A protein surface that mixes exposed backbone, charged groups and greasy side chains poses an awkward problem: a binder must replace the water around the polar atoms while fitting against the nonpolar ones. The target here, a MoaD/ThiS family protein from a Candidatus Bathyarchaeota archaeon, offers such a surface, and the binder is a nanobody. Every structure and every verdict on binding below comes from computation rather than experiment.

Target sequence: MDKYCKHFIVVKFMAILRRTALRPIILFDINEIKLKDLIKIIVLMSNQEFNKRFVFNNLLSSDILVFINGVEIGVLNGLDTILKQGDEVIFLPVVHGGGRSYLIPL

Starting nanobody: QVQLVESGGGLVQAGDSLRLACAASGINLRGFDVGWFRQAPGKEREYIARISLIGGKTYYADSVKGRYTISRDNAKNTAYLQMNSLKPEDTANYYCAADVIPSTRDGTEEYDYWGQGTQVTVSS

Backbone model:
């Protein structure tokens, strides 16, 4: 049974998040989940150093942008956006002054 | 180097309880789903329990449901299998395993890391 024949939700961490993540890419075998609930799972599985940057007051830090299949969540349903098998989620911390030019994933 | 080490096996009588432990080193179990398997001599390995980090969801095979409880203690980097009301047919070598892909599915049997096993023998 070949695990990569399945359609997973794929989570990728960029920049500073990548350095402290337990894994730079996490595969989730979940049929469907709200983004905010997936973020809670990520917090539970992550170390303190990662979480200091990832969350603030139990919410995703406001200076982290999230892309689902290349689309920023503000154009979707924000943290209530529903993820399905095969979706790619990118967490990109914003650097001051330069964040938007950097947010076009290729 | 990743190791999973089972302990707590032994010889017990029917109706007894045992608690198996699976101590991990080289990984943090908080980032993995954990499963338990057993294999009796001359039989195929049986998938008997799983605990997922997704919502703490658990799975139990029908052969052990109601009698076995899987749990974990992330602070001790250890997973547990509480086995109650043991029967002679529970006699087997018990293995823990860790899966790098967290899942909401019950029947995932592909695991990345395996322990060497601990023997449980239940006499009548």
């Amino acid at each position: 049974m070949d695990k990569y024949c399945k359609h997973f939700i794929v989570v990728k961490f960029m920049a500073i998040l990548r350095r402290t993540a337990l894994r730079p890419i996490i595969l989730f075998d979940i049929n469907e989940i709200k983004l905010k609930d997936l973020i809670k799972i990520i917090v539970l599985m992550s170390n303190q150093e990662f979480n200091k940057r990832f969350v603030f007051n139990n919410l995703l830090s406001s200076d982290i942008l999230v892309f689902i299949n290349g689309v920023e969540i503000g154009v979707l349903n924000g943290l209530d956006t529903i993820l399905k098998q095969g979706d790619e989620v990118i967490f990109l911390p914003v650097v001051h002054g330069g964040g938007r030019s950097y947010l076009i994933p290729l | 180097q990743v190791q999973l080490v089972e302990s707590g096996g032994g010889l017990v009588q029917a109706g007894d309880s045992l608690r198996l432990a699976c101590a991990a080193s080289g990984i943090n179990l908080r980032g993995f789903d954990v499963g338990w398997f057993r294999q009796a001599p001359g039989k195929e390995r049986e998938y008997i329990a799983r605990i997922s980090l997704i919502g703490g969801k658990t799975y139990y095979a029908d052969s052990v449901k109601g009698r076995y409880t899987i749990s974990r203690d992330n602070a001790k980097n250890t997973a547990y299998l509480q086995m109650n009301s043991l029967k002679p047919e529970d006699t087997a070598n018990y293995y823990c395993a860790a899966d790098v892909i967290p899942s909401t599915r019950d029947g995932t049997e592909e695991y990345d890391y395996w322990g060497q096993g601990t023997q449980v023998t239940v006499s009548s």

Numbering runs sequentially along each chain and follows no antibody scheme. Each step changes the nanobody and is compared with the baseline, the best design so far.

## Step 1: Position 102

Pro102 in the binder's CDR3 rests on target Phe28 and makes a backbone-to-backbone hydrogen bond with target Asp29. What does Pro102→Leu do?

The variant ranks far lower, with no reliable binding mode predicted. Leucine is also nonpolar, but it probably lacks the restraint that proline's ring puts on the loop.

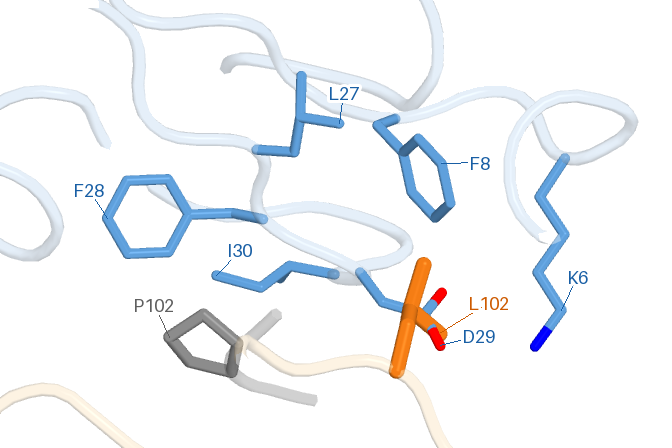
Pro102→Leu overlaid on the earlier pose near target Phe28 and Asp29, with the old side chain gray, the new one orange and target residues blue. Each close-up shows one of several predicted models, with close polar atoms joined by dashes; only those that persist from model to model count as bonds in the text.

## Step 2: Positions 31 and 53

The backbone of Gly31 in CDR1 hydrogen-bonds to target Arg23, while Leu53 in CDR2 grazes target Ile41 and Met45. How do Gly31→Arg and Leu53→Asn fare together?

They are predicted to be very damaging, leaving the complex uncertain. Arginine may repel target Arg23, or asparagine may suit its nonpolar neighbors poorly; the effects cannot be separated.

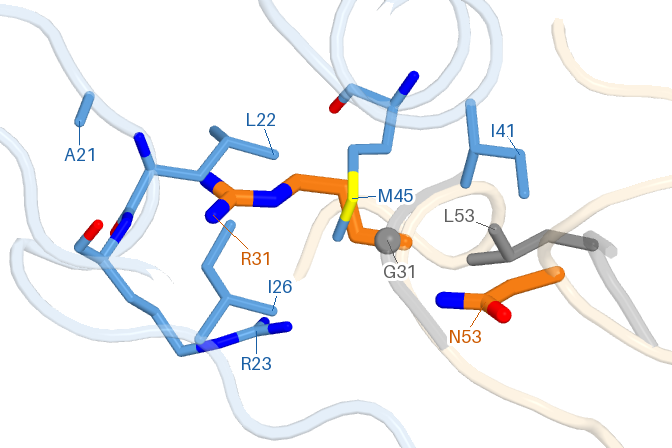
Gly31→Arg and Leu53→Asn overlaid on the earlier pose, with target Arg23, Ile41 and Met45.

## Step 3: Position 103

Ser103 in CDR3 lies against target Asp29 and hydrogen-bonds to it. What follows from Ser103→Leu?

This change is computed to be strongly unfavorable, and no dependable pose emerges. A likely reason is that leucine puts hydrocarbon beside a carboxylate that previously had a hydroxyl partner.

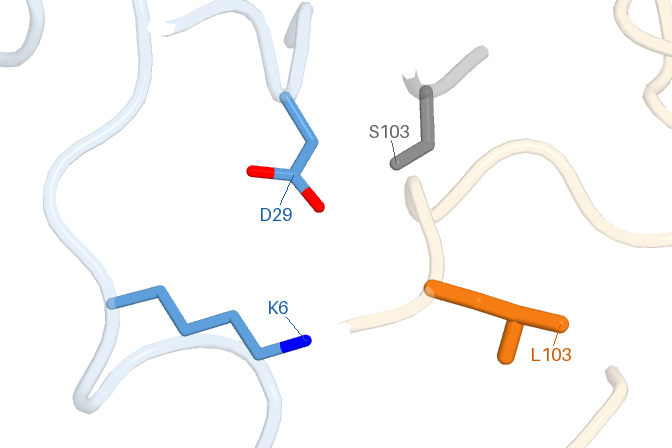
Ser103→Leu overlaid on the earlier pose beside target Lys6 and Asp29.

## Step 4: Position 32

Phe32 in CDR1 only brushes target Arg23. Where does Phe32→His rank?

It ranks far lower, and the binder's placement becomes uncertain. So faint a contact does not explain the drop, though a more polar ring might unsettle the nanobody's own packing.

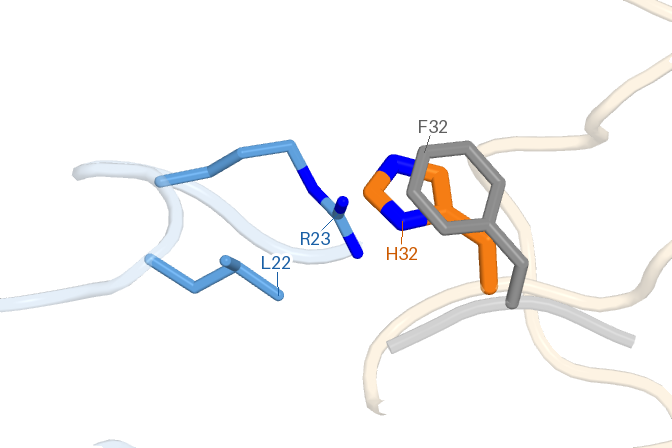
Phe32→His with target Leu22 and Arg23.

## Step 5: Position 102

Pro102 sits on target Phe28, its backbone bonded to target Asp29. How does Pro102→Ser compare?

Serine is predicted to be highly damaging and yields no trustworthy pose. Since a small residue fares like leucine, bulk alone is an unlikely explanation; the loss of the ring fits both results.

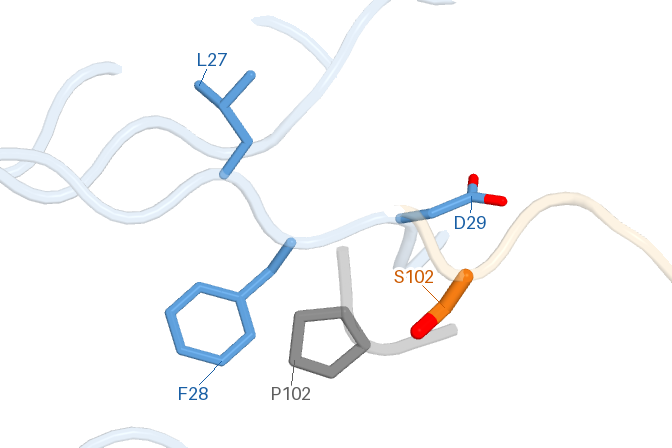
Pro102→Ser overlaid on the earlier pose near target Leu27, Phe28 and Asp29.

## Step 6: Positions 32 and 111

Phe32 lightly touches target Arg23, and Tyr111 in CDR3 just reaches target Lys3. What comes of Phe32→Lys with Tyr111→Glu?

The pair ranks far below the baseline, without a convincing complex. Glutamate could in principle attract target Lys3, while the new lysine could repel target Arg23. Both changes replace an aromatic ring with a charge, and either might be responsible.

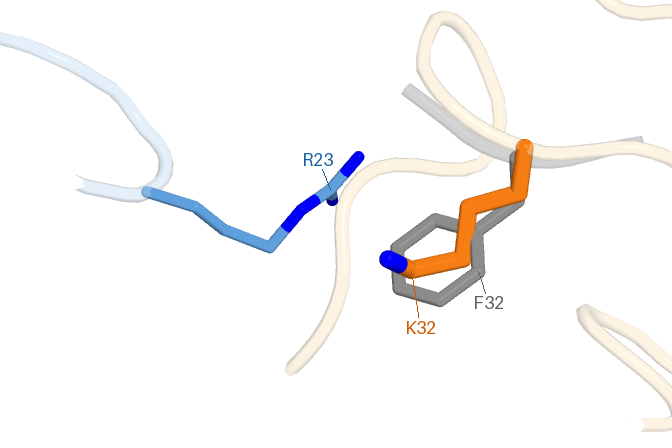
Phe32→Lys overlaid on the earlier pose beside target Arg23.

## Step 7: Position 32

Phe32 makes only glancing contact with target Arg23. What is the effect of Phe32→Met?

Methionine ranks higher, and this design becomes the baseline. Met32 still only skims target Arg23, and binder Val100 stops packing against that arginine, so the contacts do not explain the gain. Given the histidine and lysine results, the position may prefer a nonpolar side chain, with flexible methionine fitting best.

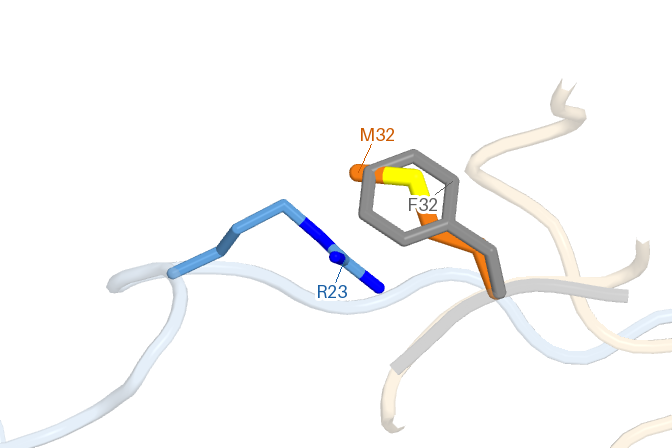
Phe32→Met beside target Arg23.

## Step 8: Position 103

Ser103 still touches and hydrogen-bonds to target Asp29. How does Ser103→Pro turn out?

It is computed to be very unfavorable, with no well-defined pose. Like leucine, proline has no hydroxyl to offer the aspartate. It also removes the backbone NH and may bend the loop out of position.

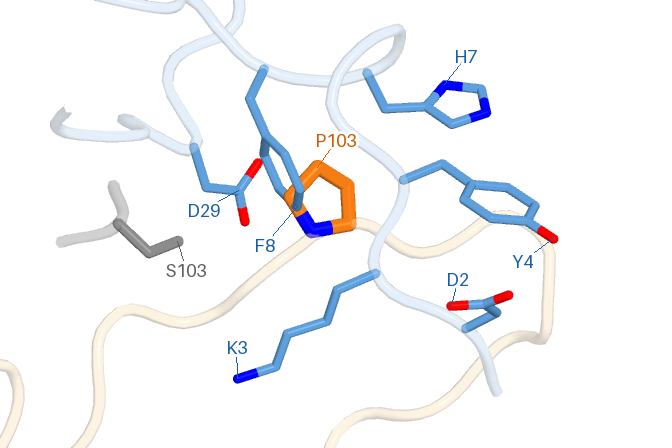
Ser103→Pro overlaid on the earlier pose near target Lys3, Phe8 and Asp29.

## Step 9: Positions 102 and 104

Pro102 contacts target Phe28, Thr104 contacts target Ile30, and each pairs its backbone with that of target Asp29. What happens with Pro102→Thr and Thr104→Lys?

The design ranks far lower and has no credible predicted pose. Losing the proline could be enough, judging by the earlier steps, so little can be concluded about the lysine.

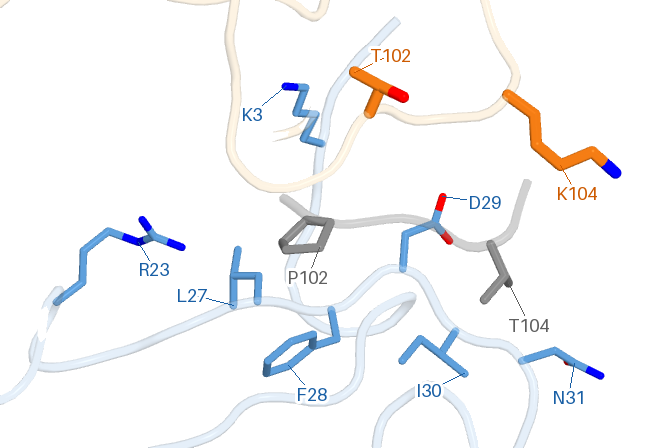
Pro102→Thr and Thr104→Lys overlaid on the earlier pose, with target Phe28, Asp29 and Ile30.

## Step 10: Positions 53 and 100

In the current baseline, Leu53 rests on target Met45, and the backbone of Val100 in CDR3 hydrogen-bonds to target Arg23. What do Leu53→Ile and Val100→Trp do?

Together they are predicted to be tolerated, ranking about level, and the baseline stays. Ile53 keeps the methionine contact. Trp100 keeps the hydrogen bond and also lies against target Arg23, while binder Glu110 loses its packing on target Lys3. Gains and losses may cancel.

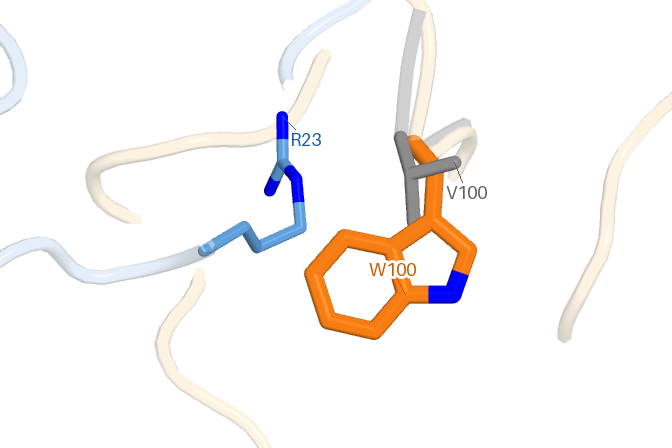
Val100→Trp beside target Arg23.

## Step 11: Position 30

Arg30 in CDR1 now lies against target Met45. What does Arg30→Tyr bring?

The change is computed to be strongly unfavorable. Tyr30 packs against both Leu44 and Met45 of the target, so broader contact does not account for the result. Arginine's flexible reach or charged tip may suit this helix end better than a rigid ring.

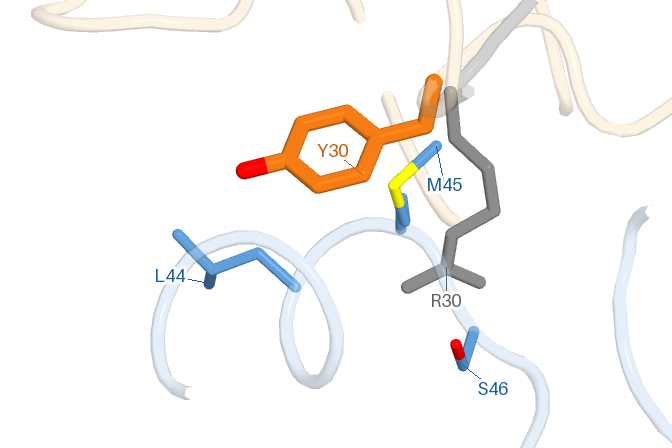
Arg30→Tyr with target Leu44, Met45 and Ser46.

## Step 12: Position 54

Ile54 in CDR2 nestles against target Ile30 and Ile41. How does Ile54→Trp fare?

Tryptophan ranks far lower, and the prediction no longer settles on a reliable pose. The patch is nonpolar, but an indole is probably the wrong size and shape for a space that fits isoleucine.

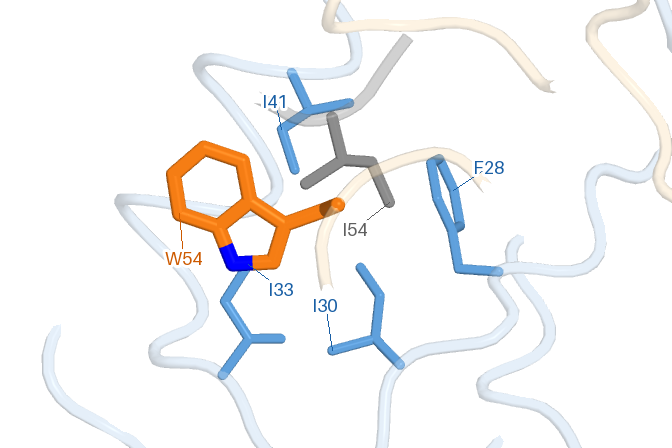
Ile54→Trp among target Phe28, Ile30, Ile33 and Ile41.

## Step 13: Positions 28 and 104

Asn28 in CDR1 touches target Leu22. Thr104 touches target Ile30 and pairs its backbone with target Asp29. What is the verdict on Asn28→Trp with Thr104→Glu?

The combination is predicted to be advantageous, and both changes enter the baseline. Trp28 offers target Leu22 a larger nonpolar face. Glu104 keeps the threonine's contacts and adds a hydrogen bond to the backbone of target Asn31. Either could help, and neither is tested alone.

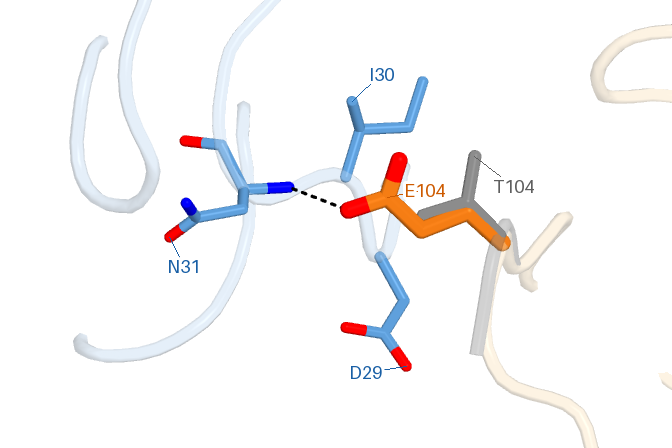
Thr104→Glu with target Asp29, Ile30 and Asn31.

## Step 14: Positions 54 and 108

Ile54 packs against target Ile30 and Ile41, whereas Thr108 in CDR3 has no consistent target contact. Where do Ile54→Met and Thr108→Arg leave the design?

It falls far lower in the ranking. Met54 touches the same isoleucines, and Arg108 gains a salt bridge to target Asp29, so the contacts do not explain the loss. Methionine may fit less snugly, or the arginine may disturb the loop around an aspartate that already has partners.

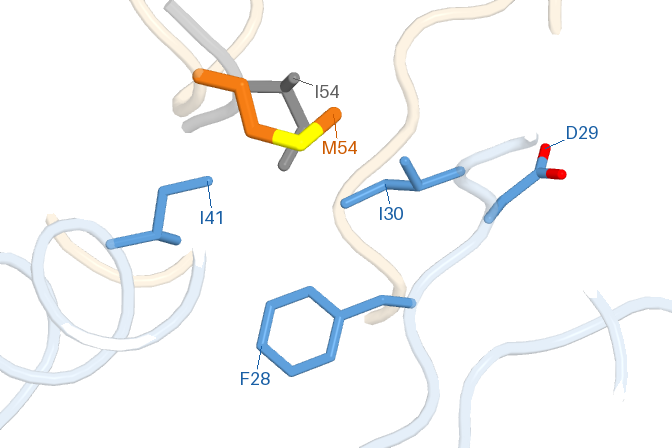
Ile54→Met near target Ile30 and Ile41.

## Step 15: Position 53

Leu53 leans on target Met45. What does Leu53→Ile do by itself?

It ranks higher and is carried forward. Ile53 touches the same methionine, so the benefit may lie in how its branched shape fits or steadies CDR2. Trp100 could have masked a gain in step 10, although the baseline has also changed since then.

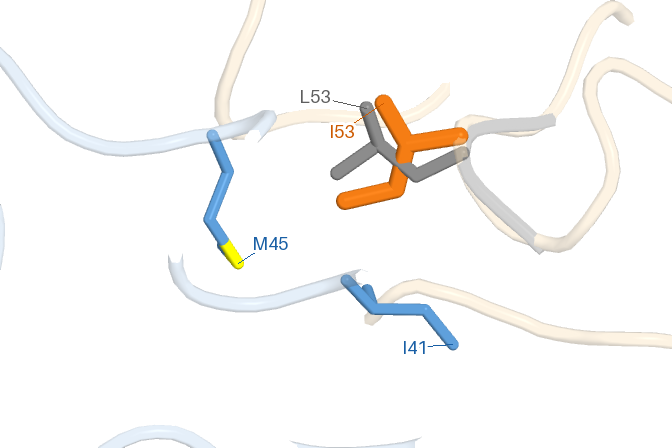
Leu53→Ile beside target Ile41 and Met45.

## Step 16: Position 30

Arg30 now packs against target Met45 and Asn47. How does Arg30→Leu compare?

Leucine is computed to be unfavorable. It keeps target Met45 and picks up target Leu22 and Ser46, but leaves target Asn47. As with tyrosine, a long, charged side chain seems better suited to this partly polar edge.

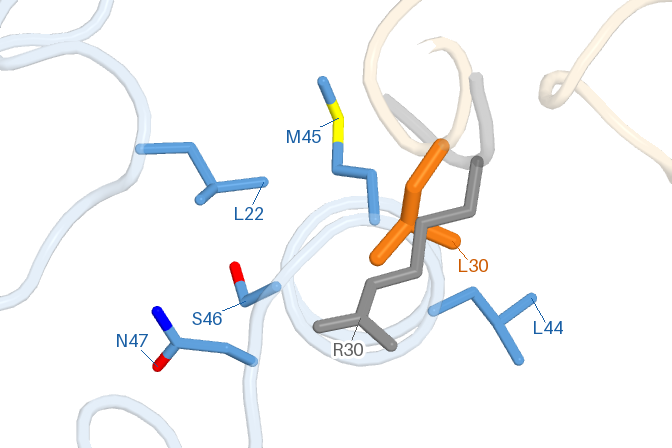
Arg30→Leu among target Leu22, Met45, Ser46 and Asn47.

## Step 17: Position 102

Pro102 retains its contact with target Phe28 and its backbone bond to target Asp29. What results from Pro102→Ala?

Alanine ranks lower. It preserves both interactions and adds a backbone hydrogen bond with target Leu27, while binder Arg30 loses touch with target Asn47. The drop is milder than for the other replacements, though on a different baseline, and again suggests that proline's ring holds the loop in a useful shape.

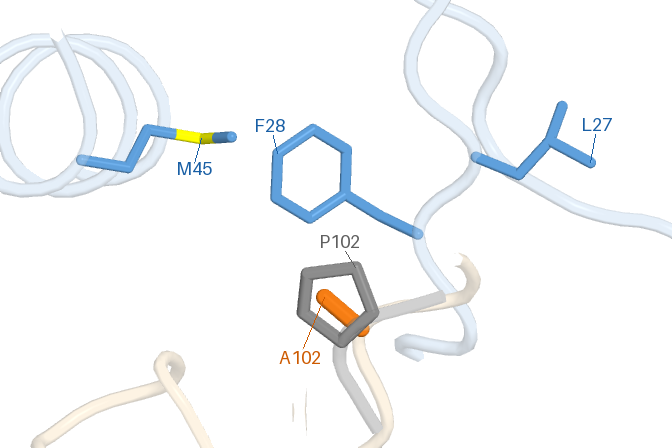
Pro102→Ala with target Leu27, Phe28 and Met45.

## What this target wants

The best design is the baseline from step 15, carrying Asn28→Trp, Phe32→Met, Leu53→Ile and Thr104→Glu. It ranks far higher than the start, and its interface is predicted with confidence.

Final nanobody: QVQLVESGGGLVQAGDSLRLACAASGIWLRGMDVGWFRQAPGKEREYIARISIIGGKTYYADSVKGRYTISRDNAKNTAYLQMNSLKPEDTANYYCAADVIPSERDGTEEYDYWGQGTQVTVSS

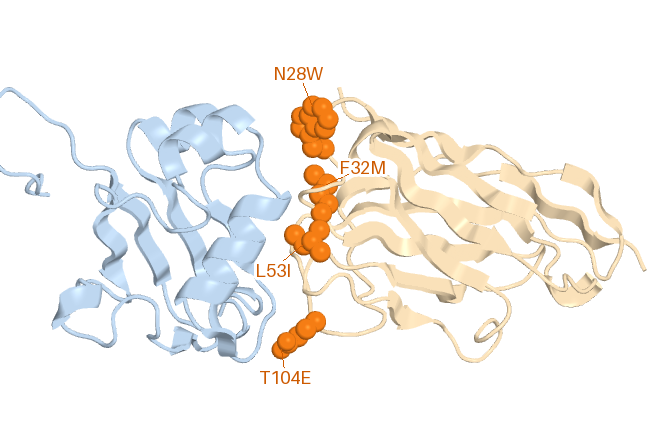
The final complex, with the target pale blue, the binder pale orange and side chains that differ from the start as orange spheres.

The predictions favor a CDR3 that lies along the target from Leu27 to Asn31, centered on Asp29. Binder Ile101 covers target Phe8, Leu27 and Phe28, and Arg105 forms a salt bridge with target Asp29, though neither binder residue is varied. Position 102 prefers rigid proline, and position 103 the small hydrogen-bonding serine. Glutamate at 104 reaches the target's backbone, but its benefit is seen only alongside Trp28, which rests on target Leu22.

Around this core, the predictions favor branched isoleucines at binder positions 53 and 54, against target Met45, Ile30 and Ile41. In CDR1 they favor long, charged arginine at 30 and nonpolar methionine at 32, with Gly31 retained and bonded through its backbone to target Arg23.

They argue against replacing Pro102 or Ser103, putting a polar residue at 32, placing tryptophan at 54, or trading Arg30 for tyrosine or leucine. An added contact or salt bridge is no guarantee of better predicted binding, and a change that leaves the contacts much as they were can still raise the ranking.